The starting design is a helical minibinder of 76 residues, modelled against the TipAS antibiotic-recognition domain-containing protein. Every structure and every gain or loss of binding described here is computed, not measured.

Target sequence: MTPHMSISTMDLDHADRCRRALAEEQAASLAATDGWAHVDKDQVHRDWHDLYGEIAAAITAGATPEDAAVQELVGRHYAIASRFYAPSRVAYIGMALLYAEDDGMRTWHNSYHPRMVEFLGAAMLRYAGSAL

Starting binder: SELDRALRRLARLYRRAAREGRLGTEETEREAAAIVRRAIRAMGPDNIPSAHLLIQVANAAFGMTPEQWRRYARER

Here is the predicted structure of the unmutated complex.
């Protein structure tokens, strides 16, 4: 992971690879697990909700995506996502792109804080480069 | 749950379509959309993340060719 600090400045070819990796990994996982039958989706939704509240509070308090406390919160985000399957580095970046590019996902994330998608996306990019 | 049922139906639809060479066809697309629409209606308007997960899954499957789908299903 090298040059990009923000979703909005990402190299176009790299972004395409990340989108494809997400799509391919999800499709393979879905097929192999008969629709992610092993995942308690209600619990995932509740855990997402609690986590996004904590991230929103960090944003309001002036945290940066690089802060150690924020990166710990992103680790929890990755752990929740990993209940479905463990995303590769590029697929996790693809997930950040999805949040920013899908109108419903953007609207839902930003309901927690107006800068959530930008902040979380940057934090996810940092996490992917350092921990994945 | 309604999400679980919908995801299982999508997974089975795409496995059948892949075996039959029908991924990426309008017929498969309509079947997937019907599954998603029914599930979103049943879950209600408050479960936005689940609704958009279903939409994302369906869109991803449409973007893969039969060869791509078969390859990833085997390699994983």

The binder sits mainly on its first and third helices. On helix 1, Leu3 and Asp4 meet target Lys41, Leu7 rests against target Leu30, Gly35 and Trp36, and Arg8, Arg12 and Arg15 form salt bridges with target Asp34. Helix 3 covers a largely hydrophobic surface that includes target Trp36, Phe84, Leu98, Met105 and Trp108.

What happens when Asp4Glu lengthens the acid paired with target Lys41? Predicted binding is about the same, and the starting design remains the current lead. Glutamate keeps the salt bridge and also lies against the lysine, which suggests that either acid can serve.

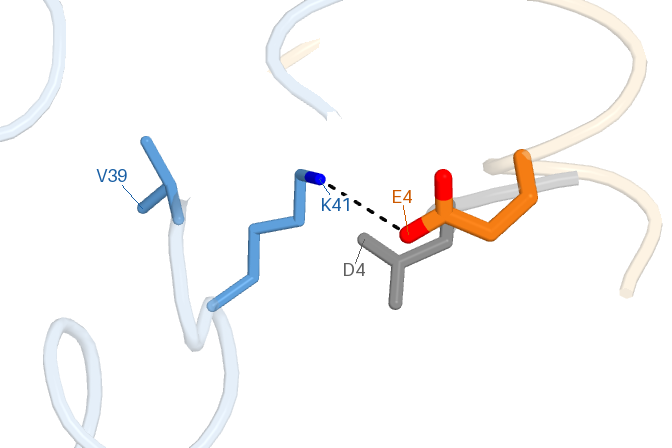
Asp4Glu beside target Val39 and Lys41, with the old side chain gray, the new one orange and target residues blue. The close-ups each come from a single predicted structure, whose polar contacts are dashed; the discussion ignores those that don't recur across predictions.

How does Leu3Phe fare, replacing the leucine that leans on the same target lysine? The variant is predicted to bind more weakly and is set aside. It cannot be placed reliably on the target, so a poor fit for the larger ring is only a guess.

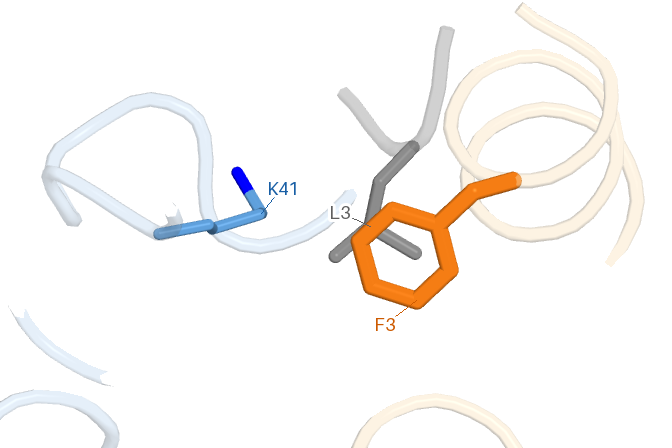
Leu3Phe next to target Lys41.

What does Ala11Met do on helix 1, where alanine touches target Leu30 and Asp34? It is predicted to be harmless but no help, so alanine stays. Methionine touches only target Leu30, and the binder shifts, losing the packing of Arg8 against target Asp34. The added bulk seems to be accommodated without reward.

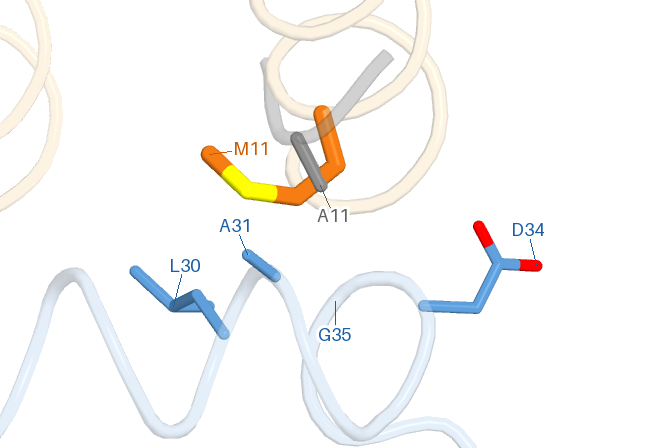
Ala11Met among target Leu30, Ala31, Asp34 and Gly35.

What if Asp4Ala removes the acid facing target Lys41 while Leu53Asp replaces the helix 3 leucine against target Phe84? The pair is expected to reduce affinity and is dropped. No dependable pose emerges. Losing a salt bridge and putting a charge against an aromatic ring could each be responsible.

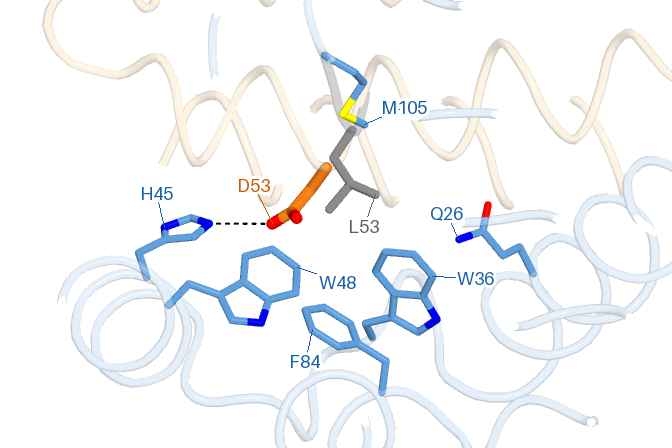
Leu53Asp with nearby target residues, including Trp36, Phe84 and Met105.

How about Leu7Val with Leu53Ser, shortening one leucine on target Leu30, Gly35 and Trp36 and another on target Phe84? This is predicted to be harmful, and both leucines stay. The binder's placement becomes uncertain. Lost hydrophobic contact is a plausible cause, though the two changes cannot be separated.

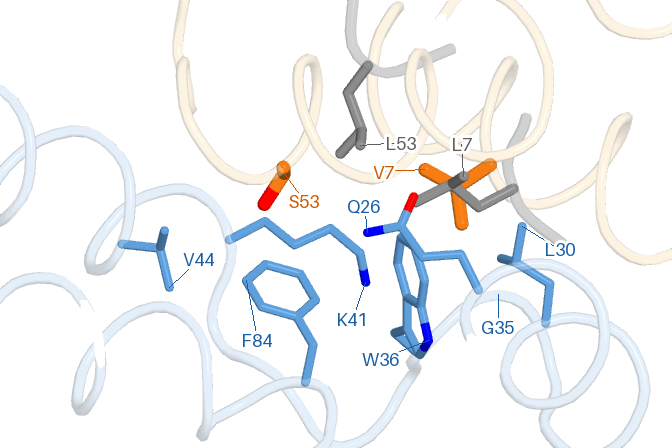
Leu7Val and Leu53Ser near target Leu30, Gly35, Trp36 and Phe84.

What comes of Gln56Tyr with Ala60Thr on helix 3, where glutamine touches target Leu98 and alanine grazes target Ala23? The variant is predicted to bind far more tightly and becomes the current lead. Tyr56 spreads across target Leu22, Gln26, Leu98 and Met105, Thr60 settles against target Ala23, and both hydrogen-bond to target Gln26. Fuller packing combined with polar pairing probably explains the gain, which belongs to the two changes together.

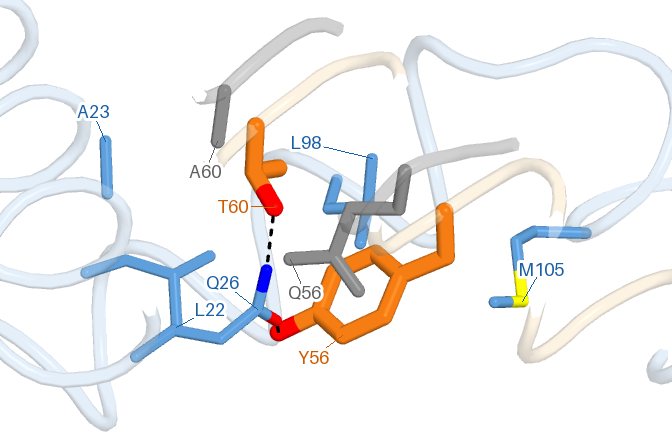
Gln56Tyr and Ala60Thr with target Leu22, Ala23, Gln26, Leu98 and Met105.

What does Tyr56Glu do in place of that ring spanning target Leu22, Gln26, Leu98 and Met105? It is expected to reduce affinity sharply, so tyrosine stays. Glutamate still reaches target Leu98 and Met105 but loses the other two, and its charge probably suits these oily neighbours poorly.

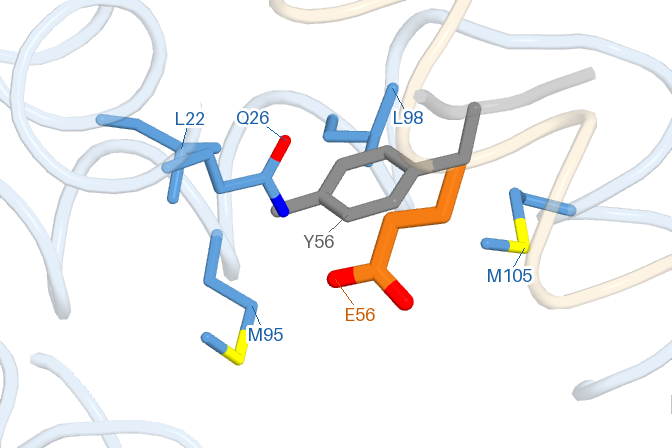
Tyr56Glu amid target Leu22, Gln26, Leu98 and Met105.

And Tyr56Arg, which exchanges the same ring for a long, positive side chain? Predicted binding is much weaker, and the current lead stands. Arginine hydrogen-bonds to target Gln26 and touches target Met95, Leu98 and Met105, but misses target Leu22. Reach and a hydrogen bond apparently cannot replace a neutral aromatic ring.

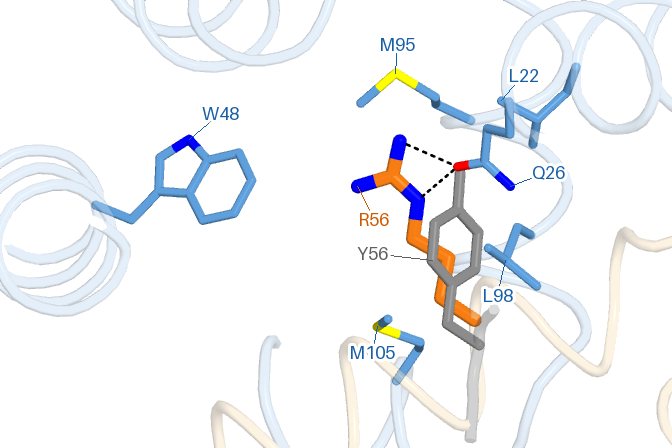
Tyr56Arg with target Leu22, Gln26, Met95, Leu98 and Met105.

What follows from Val57Asp with Thr60Met, where valine lies on target Leu30 and Trp36 and threonine meets target Ala23 and Gln26? The combination is predicted to be very harmful and is discarded. The binder moves, Asp57 only brushes target Gln26, and Met60 finds no lasting partner. Either the new charge or the lost hydroxyl could contribute.

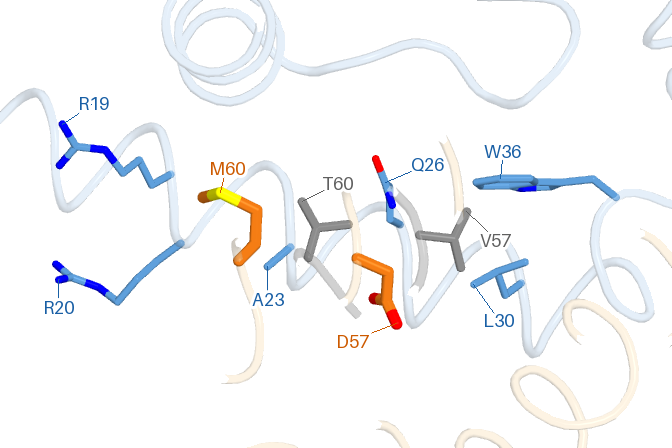
Val57Asp and Thr60Met near target Ala23, Gln26, Leu30 and Trp36.

How does Arg8Asn play out, given that this arginine rests against target Asp34? The variant is predicted to bind far more weakly and is not kept. There is no trustworthy pose to inspect, but a short, neutral side chain may lack the reach and charge this acidic loop favors.

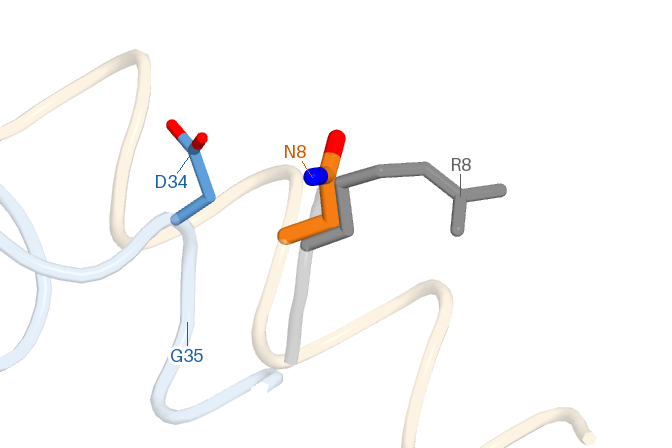
Arg8Asn beside target Asp34 and Gly35.

What about Arg8Lys, which keeps a positive charge at that contact with target Asp34? It is expected to reduce affinity, so arginine stays. Lysine forms a salt bridge with the aspartate, while binder Arg12 loses its own. Charge alone seems insufficient, and arginine's broad, flat tip may matter too.

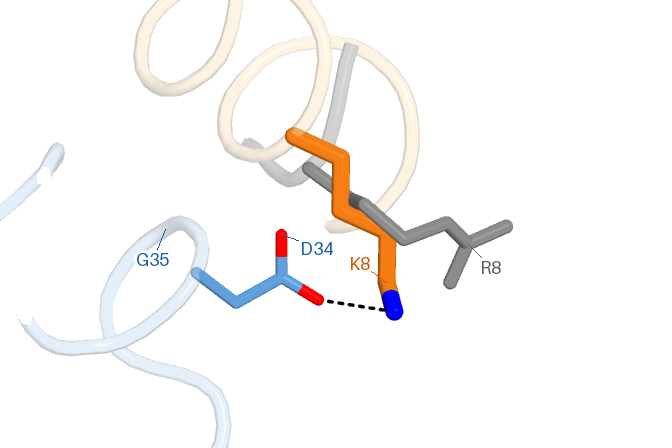
Arg8Lys beside target Asp34 and Gly35.

What is the effect of Ile40Ala, at a helix 2 position with no regular target partner, together with His52Pro, where histidine touches target Gly104 and Trp108? Predicted affinity falls steeply, and neither change is kept. The binder repositions, with Pro52 just skimming target His45 and Trp108. Proline may distort helix 3, though losing isoleucine could also loosen the binder's fold.

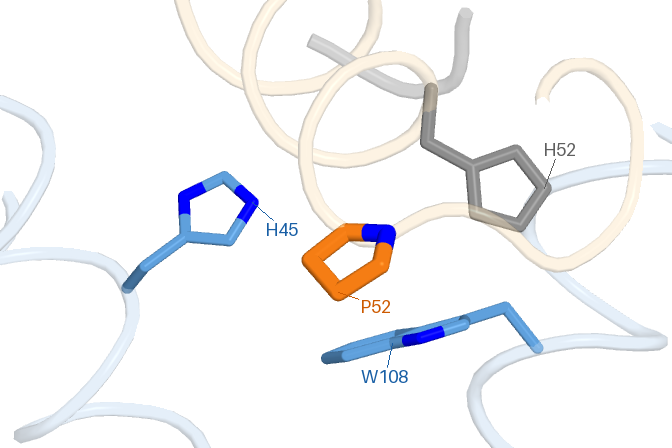
His52Pro near target His45 and Trp108, with the old binder laid onto the new pose.

What happens when Asp4Phe puts a ring in place of the acid bridging to target Lys41? It is predicted to be very harmful, so aspartate stays. The binder has no reliable placement. Since glutamate is tolerated here, the missing negative charge is a likely cause, perhaps along with the bulk.

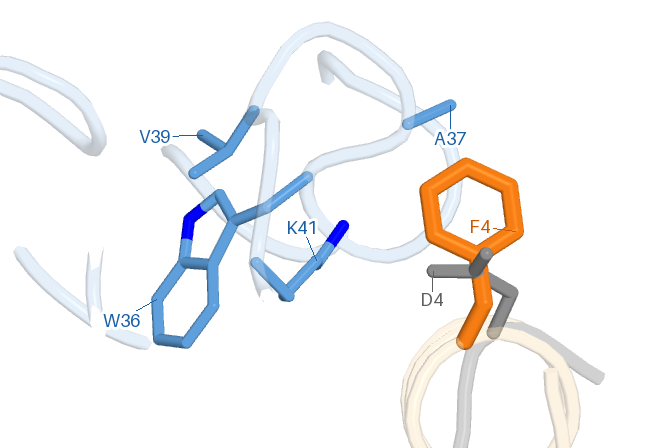
Asp4Phe with target Trp36, Ala37, Val39 and Lys41.

How does Leu7Ser fare, where the current lead's leucine lies against target Gly35 and Trp36? The variant is predicted to bind much more weakly and is dropped. Its pose is unresolved, but a small polar serine presumably cannot cover the tryptophan as leucine does.

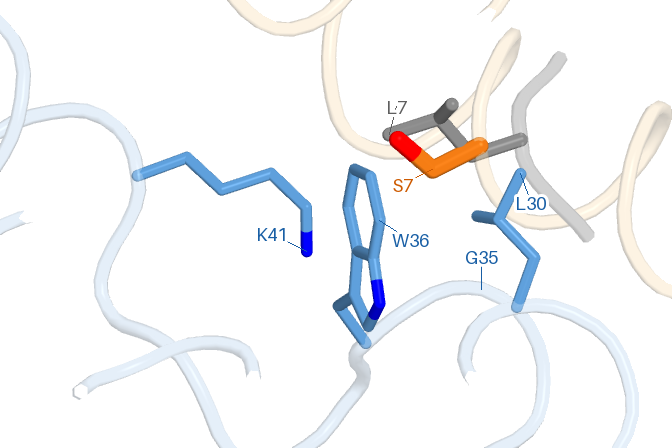
Leu7Ser with target Leu30, Gly35, Trp36 and Lys41.

What does Thr60Val do, swapping hydroxyl for methyl in the residue that touches target Ala23 and hydrogen-bonds to target Gln26? It is expected to reduce affinity greatly, and threonine stays. Valine fits against target Leu22, Ala23 and Gln26, yet neither it nor binder Tyr56 hydrogen-bonds to the glutamine. With size nearly unchanged, the hydroxyl appears to be what counts.

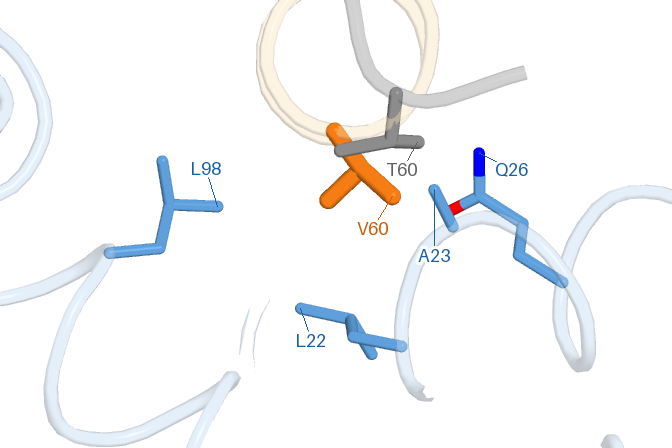
Thr60Val among target Leu22, Ala23, Gln26 and Leu98.

What if His52Leu replaces the histidine resting on target Gly104 and Trp108? The change is predicted to be helpful and joins the current lead. Leucine keeps both partners, and binder Ile48 now touches the tryptophan too. A nonpolar residue that favors helices probably suits this aromatic surface better.

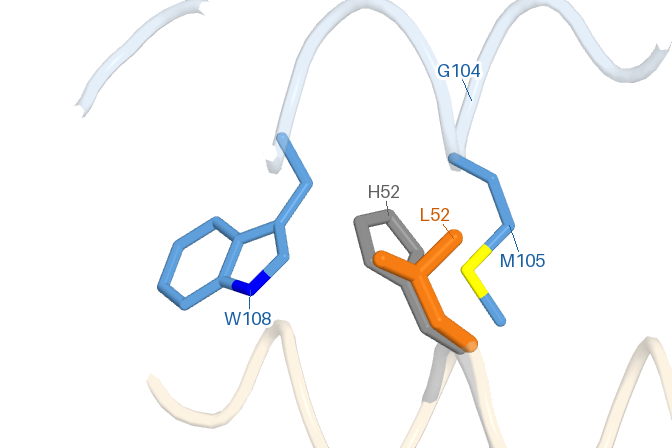
His52Leu with target Gly104, Met105 and Trp108.

What comes of Asn59Tyr, at a helix 3 position with no consistent target contact? It is expected to enhance affinity and is carried forward. Tyrosine lies against target Asp102 and hydrogen-bonds to it, while binder Thr60 gains contact with target Leu22. The longer side chain seems to extend the interface to a loop that asparagine does not engage.

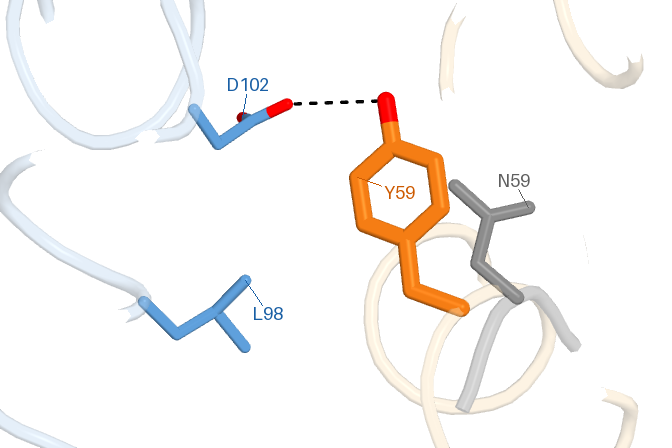
Asn59Tyr beside target Leu98 and Asp102.

How does Leu53Tyr compare with the leucine against target Phe84? Predicted binding is essentially unchanged, so leucine stays. Tyrosine keeps that contact, adds target Trp36 and hydrogen-bonds to target Gln26, while binder Thr60 loses target Ala23. The contacts do not clearly explain why no gain follows.

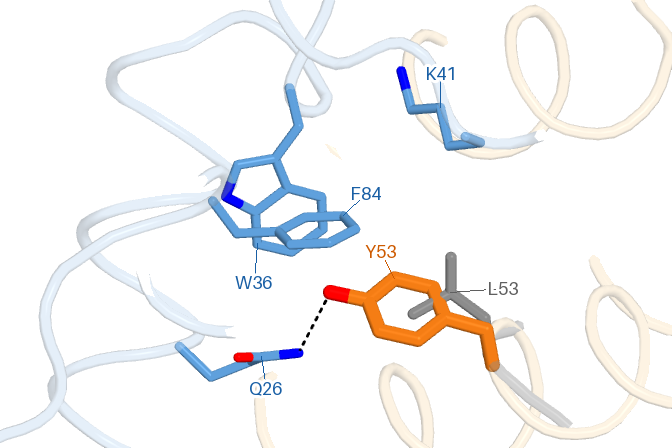
Leu53Tyr with target Gln26, Trp36, Lys41 and Phe84.

What happens when Arg38Glu reverses a charge on helix 2, where arginine has no steady target partner? It is predicted to be harmless, and the current lead stands. Glutamate does not engage the target either, which probably explains the indifference.

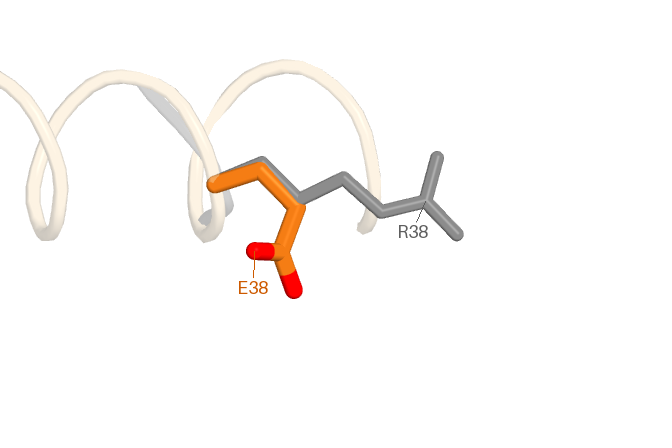
Arg38Glu, with no target residue close enough to draw.

The best design overall carries His52Leu, Gln56Tyr, Asn59Tyr and Ala60Thr. It is predicted to bind far more tightly than the start, with a confidently modelled interface.

Its sequence: SELDRALRRLARLYRRAAREGRLGTEETEREAAAIVRRAIRAMGPDNIPSALLLIYVAYTAFGMTPEQWRRYARER

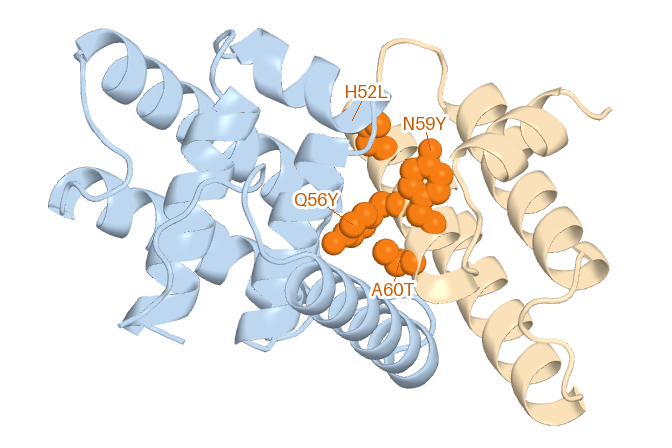
The whole final complex, with the target pale blue, the binder pale orange and side chains that differ from the start as orange spheres.

The predictions favor a binder whose helix 3 combines hydrophobic packing with well-placed hydroxyls: leucine at 52 against target Trp108, tyrosine at 56 across target Leu22, Leu98 and Met105, tyrosine at 59 reaching target Asp102, and threonine at 60 bonding to target Gln26. Leucine or tyrosine serves at 53, against target Phe84. On helix 1, they favor leucine at 3 and an acid at 4 beside target Lys41, leucine at 7 on target Trp36, and arginine at 8 by target Asp34.

They disfavor a charge at binder position 56, valine at 60, phenylalanine at 3 or 4, serine at 7, and asparagine or even lysine at 8. Proline at 52, aspartate or serine at 53 and aspartate at 57 also look worth avoiding, although each is seen only alongside another change.